Single substitutions in a minibinder against a phage XkdN-like protein

The target is a phage XkdN-like protein from bacteria: MALLTREDILNYNDIKTEIVPVPEWGGEVKVKGLTAGERDKWEASLYSTKRHGNSFEIVSNRDNLRAKFIAVSVVDDKGKLLFTSGDIEALAKKSAAPVDRIFSVAQRLSGMSDNDVEELEKNLNGDQKDISITV

The starting binder has 77 residues: NDAYENLTPEELRKLRQLVEQLKEEVRKLYREAKKPRHRRAARRMIPVAERAARKRSRKQLARASKMFARLMTAMAQ

Folding the sequences together gives this model.
């Protein structure tokens, strides 16, 4: 197996798409996987830190999580995002079944599955061993 | 030198408070988790978060927070 060059990597579009039937809405949608940068932004958006009085807290933000993910994954025929952040509340009011179906496909195409949790466990075990060797 | 940051007393207090808050959020995920894999991941994040406070490391806190976000996404399935 040969080493890839810079040009091989950068000129190859490796983002997968999939058509998802949505008969409940009378059609279908095109779903893309997240880029590495989009995944980083997604993960960062799930929490924030706030000053609250004289304390600080982490505020997790799981509100409308599925709708938020759809808004960054569903594209038109040209690969342009179909929704904006202004559409998230409206998407969150749609029936759960088609929303969950689209979300599941988007997660799979983005590599966000139960296998990712298994890889997290392996990394956590490695950190756990490092923690055991305290300085 | 990355394992031990030079933090002001206020920065250290903030770091310790954030570590405790992250642990609390992880415990919520543990209680909500329906799959053993998710529960194991949540449980194992606790000592990783505590390491950030022991090592006074914002990098370690950021690593734990990223793992927390990934678990939240996986559990939304």
């Amino acid at each position: 197996m040969a080493l890839l060059t810079r040009e091989d990597i950068l000129n190859y579009n490796d983002i997968k798409t999939e058509i998802v039937p949505v008969p409940e809405w009378g059609g279908e949608v095109k779903v893309k996987g997240l880029t590495a940068g989009e995944r980083d932004k997604w993960e960062a958006s799930l929490y924030s830190t706030k000053r609250h009085g004289n304390s600080f807290e982490i505020v997790s933000n799981r509100d409308n999580l599925r709708a938020k993910f759809i808004a960054v994954s569903v594209v038109d025929d040209k690969g342009k995002l179909l929704f904006t952040s202004g559409d998230i509340e409206a998407l969150a009011k749609k029936s759960a079944a088609p929303v969950d179906r689209i979300f599941s496909v988007a997660q799979r195409l983005s590599g966000m599955s139960d296998n990712d949790v298994e890889e997290l466990e392996k990394n956590l075990n490695g950190d756990q061993k490092d923690i055991s060797i305290t300085v | 030198n990355d394992a031990y940051e030079n933090l002001t007393p206020e920065e250290l207090r903030k770091l310790r408070q954030l570590v405790e808050q992250l642990k609390e959020e992880v415990r919520k995920l543990y209680r909500e988790a329906k799959k053993p894999r998710h529960r194991r991941a949540a449980r194992r994040m606790i000592p990783v978060a505590e390491r950030a406070a022991r090592k006074r490391s914002r990098k370690q806190l950021a690593r734990a927070s990223k793992m927390f976000a990934r678990l939240m996404t996986a559990m939304a399935q």

The site has a strand portion and a helical portion. The binder's first helix lies along the target strand that includes Phe56 and Ile58. Its second helix follows the target helix bearing Val117 and Leu124, and its third crosses target Glu43, Leu46 and Tyr47 on the way to Phe103. All structures and outcomes here reflect a prediction model's view of this interface, and none comes from a laboratory. Each step makes one change to the baseline, the best design so far.

The L18H variant, set against the starting baseline, is predicted to be a weaker binder. Leu18, in the binder's first helix, rests against target Thr49, Phe56, Glu57 and Ile58. With histidine there, the binder cannot be placed reliably, so its new contacts are unknown. A polar, rigid ring is probably a poor substitute for leucine beside the nonpolar side chains of this strand. Leu18 stays.

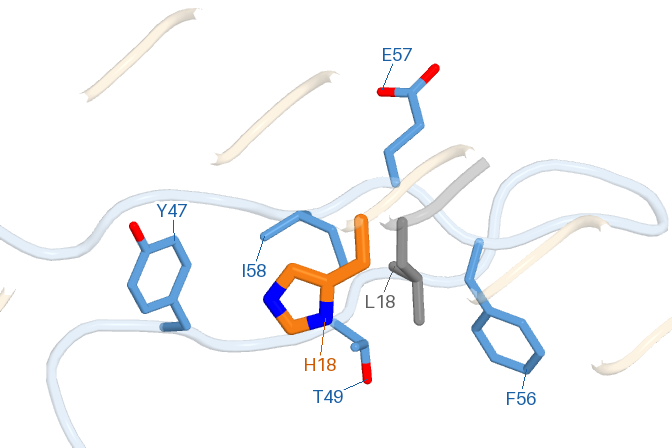
L18H beside target Tyr47, Thr49, Phe56, Glu57 and Ile58, with the old side chain gray, the new one orange and target residues blue. In every panel, a dashed line is a polar contact in that particular model; the text counts only contacts that most of the models share.

Predicted binding after A69M is reduced. Ala69, in the binder's third helix, sets its methyl group against target Glu43, Leu46 and Tyr47, while the methionine variant has no dependable bound arrangement. When a side chain as short as alanine reaches its partners, the two backbones must be close, and a long replacement may have nowhere to go. The change is dropped.

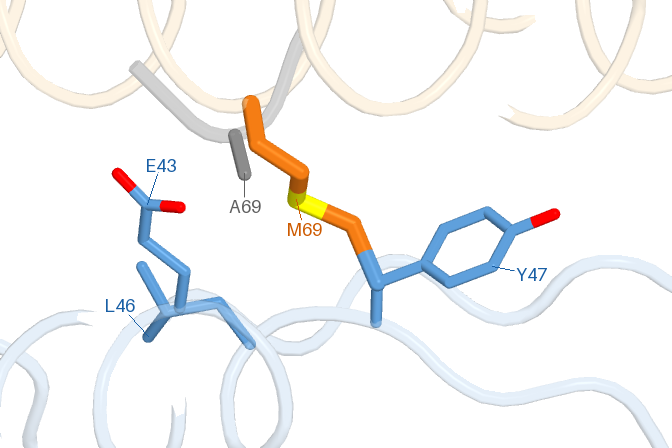
A69M with target Glu43, Leu46 and Tyr47.

Bearing P47R, the binder is predicted to hold the target more strongly. Pro47, in the binder's second helix, only grazes target Ile131, and arginine finds no lasting partner. Elsewhere, binder Leu18 loses touch with target Glu57, and binder Met45 with target Leu124, so the contacts do not explain the gain. A likelier cause is the helix itself: proline lacks the amide hydrogen needed for a helical hydrogen bond, and arginine supplies it. P47R enters the baseline.

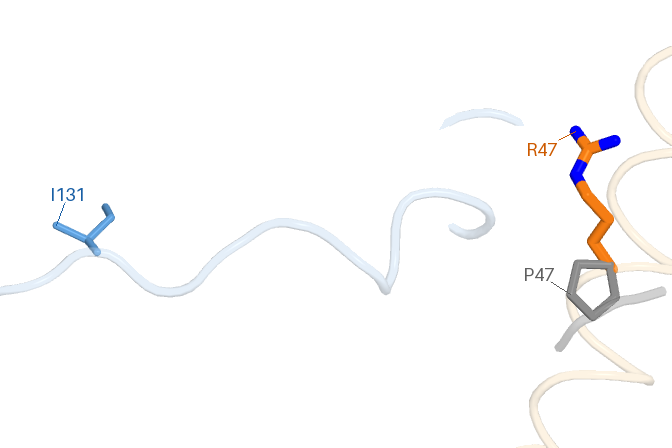
P47R with target Ile131.

The R44M variant is expected to be a weaker binder than this new baseline. Arg44, in the binder's second helix, forms a salt bridge with target Glu121 and leans on target Leu124. Methionine preserves the nonpolar contact but cannot pair with a carboxylate. A salt bridge appears between binder Arg63 and target Asp127, apparently without making up the loss. Arg44 is retained.

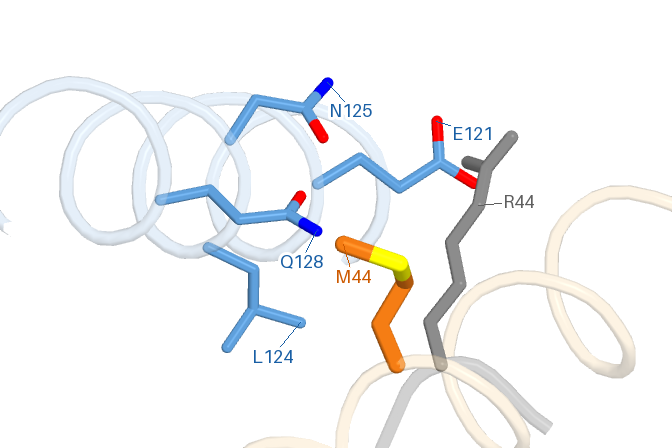
R44M among target Glu121, Leu124, Asn125 and Gln128.

Computed binding after Y4D is about the same. Position 4 lies in a loop at the binder's amino terminus, where neither tyrosine nor aspartate keeps hold of the target. Even so large a shift in chemistry seems to matter little without a partner, and the baseline stands.

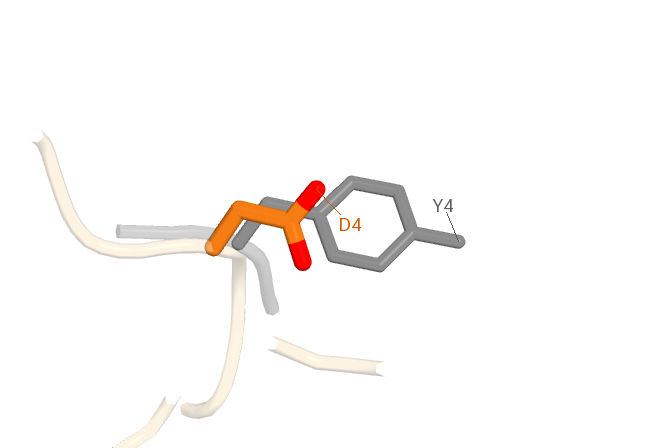
Y4D, with no target residue near enough to draw.

With S65L, the binder is modelled as binding more strongly. Ser65, in its third helix, lies against target Tyr47, and leucine keeps that partner. A larger nonpolar side chain plausibly covers the aromatic ring better than a small hydroxyl-bearing one. More distant shifts may also contribute: binder Arg37 gains a salt bridge to target Asp114 and binder Arg51 meets target Gln128, although binder Gln77 leaves target Gln107. S65L joins P47R in the baseline.

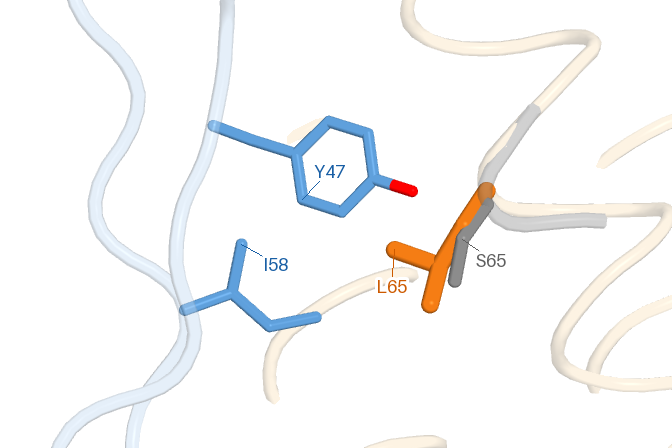
S65L beside target Tyr47 and Ile58.

The A69V variant is predicted to be a far weaker binder than the baseline. Alanine's fit against target Glu43, Leu46 and Tyr47 gives way to a complex too uncertain to interpret. Valine branches right next to the backbone and is less comfortable in a helix. Since unbranched methionine also fares poorly here, the simplest inference covering both is a lack of room. The binder keeps Ala69.

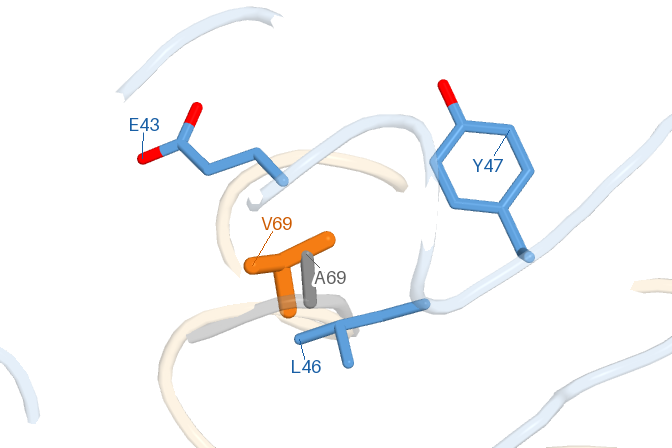
A69V with target Glu43, Leu46 and Tyr47.

Modelled binding after A76F is reduced. Ala76, at the end of the binder's third helix, touches the target's Leu65 and Phe103. Phenylalanine keeps these partners and also reaches target Arg66, but binder Met72 parts from target Ser60, and binder Arg51 from target Gln128. The ring may fit only by nudging the rest of the binder, which would make its extra local contact a poor trade. The change is set aside.

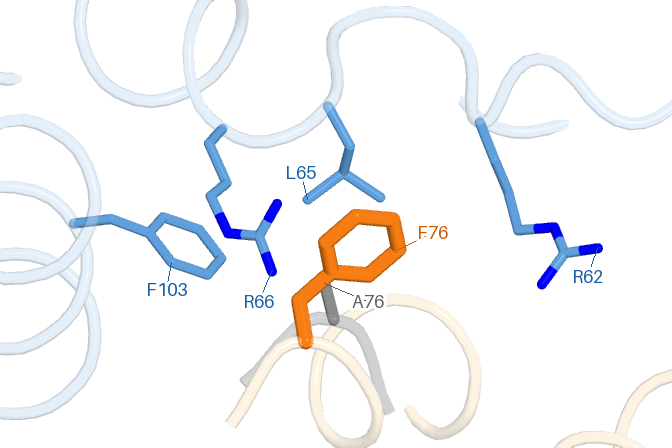
A76F among target Arg62, Leu65, Arg66 and Phe103.

Carrying R51K, the binder is expected to bind with much the same strength. Arg51, in its second helix, donates a hydrogen bond to the backbone of target Asp127 and lies along target Gln128. Lysine instead makes a salt bridge with that aspartate. One polar arrangement appears to stand in for the other, and Arg51 remains.

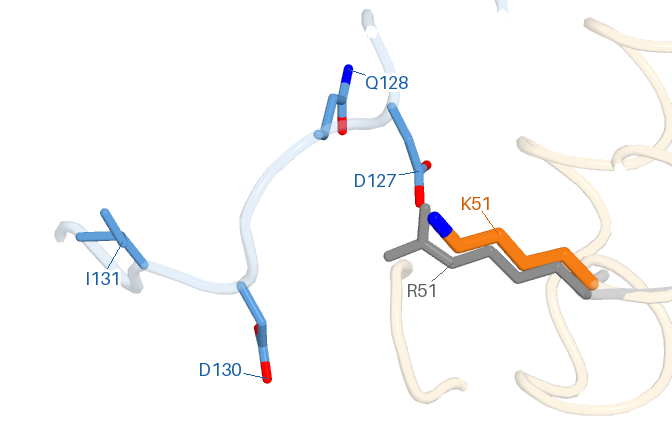
R51K near target Asp127, Gln128, Asp130 and Ile131.

The Q17S variant is computed to be roughly equivalent to the baseline. Gln17, in the binder's first helix, touches target Ser55 and hydrogen-bonds to the backbone of target Phe56. Serine gives up the former contact but keeps the bond, which may be the more useful of the two. Binder Glu25 also comes against target Ile58, and binder Gln77 touches and hydrogen-bonds to target Gln107. With no net advantage, the change is not carried forward.

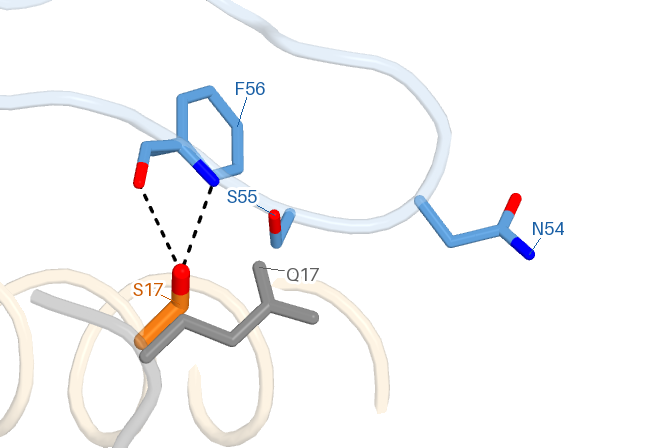
Q17S beside target Asn54, Ser55 and Phe56.

Predicted binding after V48A is essentially unchanged. Valine and alanine alike, at this point in the binder's second helix, merely brush target Leu124, so trimming the side chain probably uncovers little surface. Binder Gln77 regains contact with target Gln107 to no evident effect. The baseline keeps Val48.

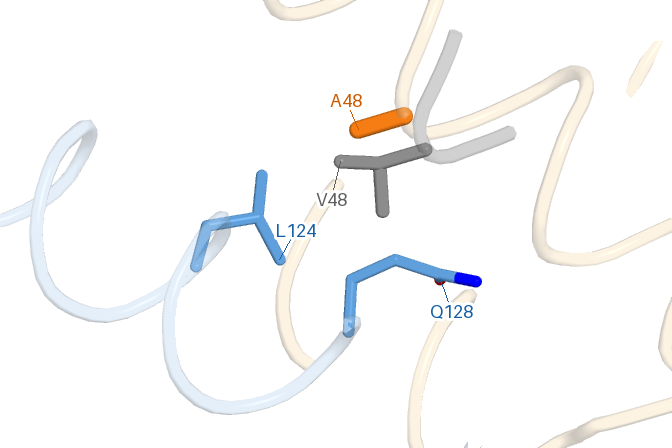
V48A with target Leu124 and Gln128.

Bearing L22H, the binder is predicted to bind far less strongly. Leu22, in its first helix, meets target Ile58, whereas the histidine variant settles into no trustworthy position on the target. Burying polar ring nitrogens beside isoleucine is likely to be costly, and the ring might also disturb packing between the binder's own helices. The result echoes L18H, one helical turn away, and Leu22 stays.

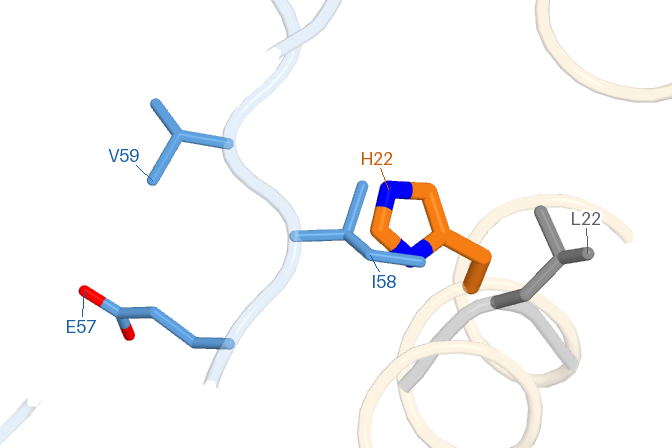
The L22H variant laid onto the earlier design's pose, with target Glu57, Ile58 and Val59.

The K35E variant, set against the baseline, is a comparable binder in the prediction. Lys35, in the loop after the binder's first helix, forms a salt bridge with target Asp114, and glutamate has no persistent target contact. Tolerance of a full charge reversal suggests that this pair contributes little, as is common where water competes for both charges. The baseline is left as it is.

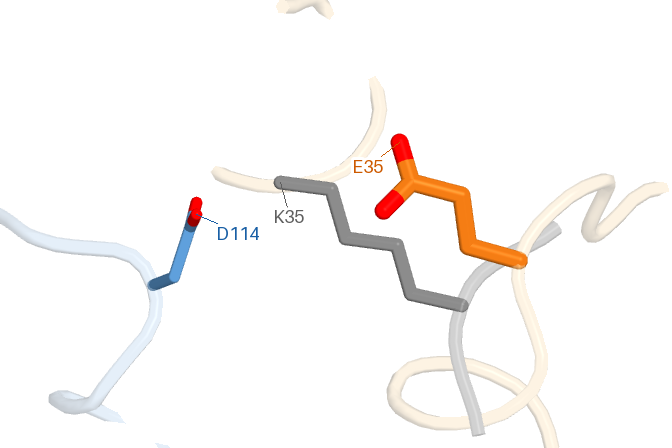
K35E with target Asp114.

Expected binding after M67L stays about level. Met67, in the binder's third helix, reaches target Leu120, Glu121 and Leu124, while the shorter leucine reaches only Leu120. Binder Arg44 also loses its salt bridge to target Glu121, and binder Arg51 its contact with target Gln128. The remaining nonpolar contact may suffice, and the result cautions against blaming the R44M outcome on that salt bridge alone. Met67 is retained.

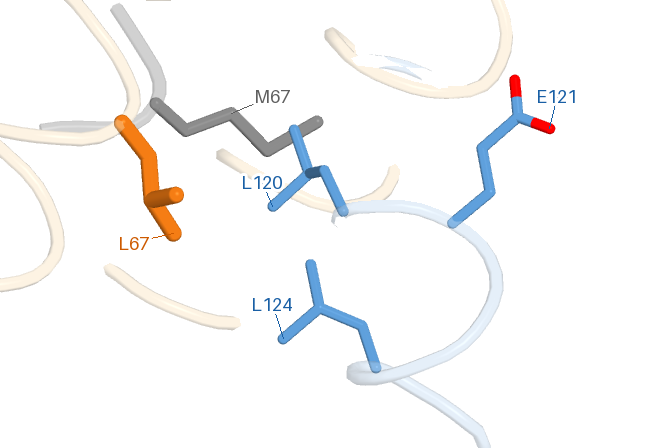
M67L beside target Leu120, Glu121 and Leu124.

With F68P, the binder is computed to bind far less strongly. Phe68 sits within its third helix, against target Ser60, and the proline variant yields no reliable complex. Proline both removes the aromatic surface and interrupts backbone hydrogen bonding next to the binder's closely fitted Ala69. Either effect could be responsible, and this step cannot separate them. The change is discarded.

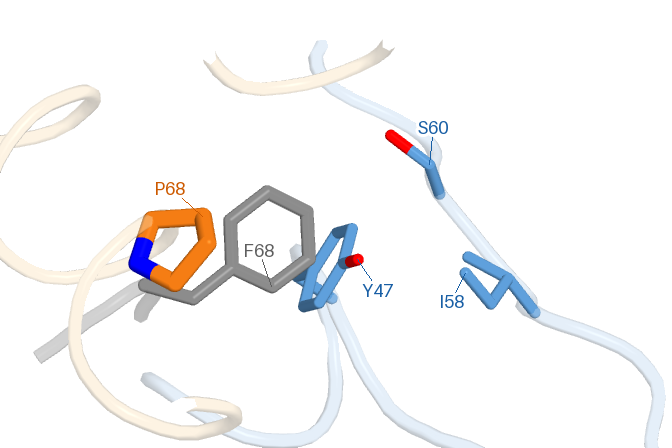
F68P among target Tyr47, Ile58 and Ser60.

The Q21S variant is predicted to be a stronger binder than the baseline. Gln21, in the binder's first helix, lies against target Glu57 and Ile58. Serine keeps both and adds a hydrogen bond to the backbone of Ile58. Its short side chain probably holds the hydroxyl at a suitable distance from the strand, with little flexibility to surrender on binding.

Around it, binder Leu18 regains target Glu57 and binder Leu65 reaches target Ile58, while farther off binder Gln77 hydrogen-bonds to target Gln107. In exchange, binder Leu22 loses its contact with target Ile58, and binder Arg37 its salt bridge to target Asp114. Q21S enters the baseline.

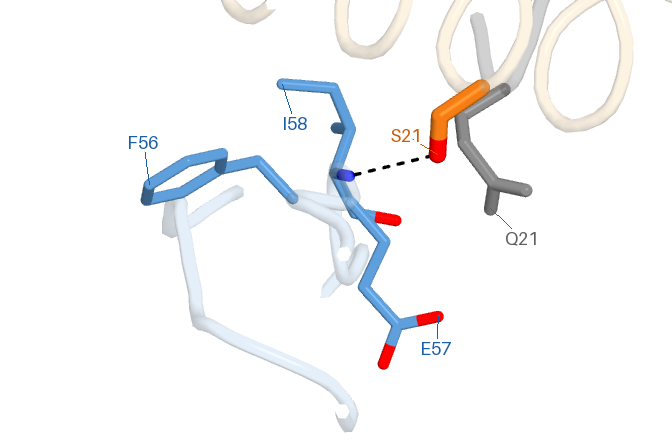
Q21S beside target Phe56, Glu57 and Ile58.

Modelled binding after Y4D, now made on this baseline, is again about the same. Neither residue at this loop position engages the target steadily. Binder Arg37 and Arg40 gain salt bridges to target Asp114 and Glu121, respectively, and binder Arg70 meets target Asp116. Such contacts from long, flexible side chains seem able to come and go with little consequence. Tyr4 stays.

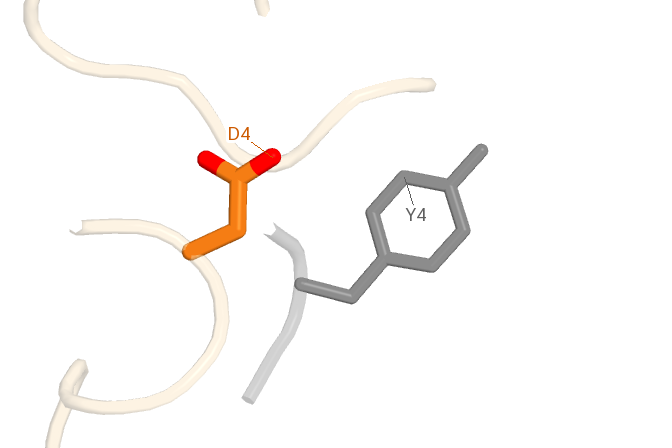
Y4D, with the old binder laid onto the new pose and no target residue close enough to draw.

The best design of the series combines P47R, S65L and Q21S. It has a confidently modelled interface and ranks far above the start in predicted binding: NDAYENLTPEELRKLRQLVESLKEEVRKLYREAKKPRHRRAARRMIRVAERAARKRSRKQLARALKMFARLMTAMAQ

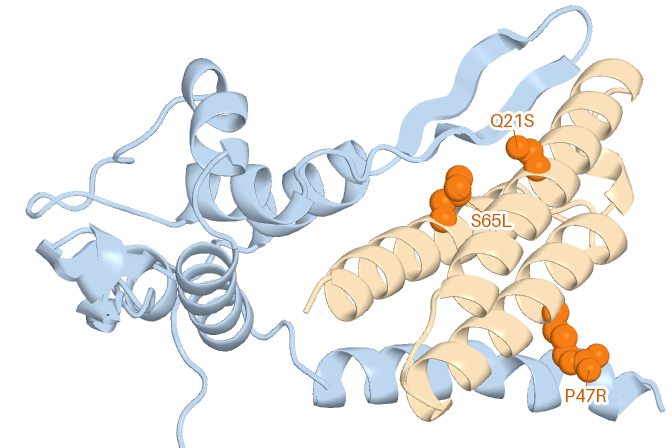
The whole final complex, with the target pale blue, the binder pale orange and the side chains changed by Q21S, P47R and S65L as orange spheres.

Against this target, the predictions favor a first helix that meets the strand around target Phe56 and Ile58 with both nonpolar packing and hydrogen bonds to its backbone. That means leucine rather than histidine at binder positions 18 and 22, serine at 21, and either glutamine or serine at 17. In the third helix they favor leucine at 65 against target Tyr47, phenylalanine over proline at 68, and the small side chain of alanine at 69 and 76. Methionine and leucine both serve at 67.

In the binder's second helix, the predictions prefer arginine to methionine at 44 and to proline at 47, while binder positions 4, 35, 48 and 51 tolerate the substitutions tried. They count against added bulk at 69 and 76, polar rings in place of the leucines at 18 and 22, and proline within the helices that meet the target.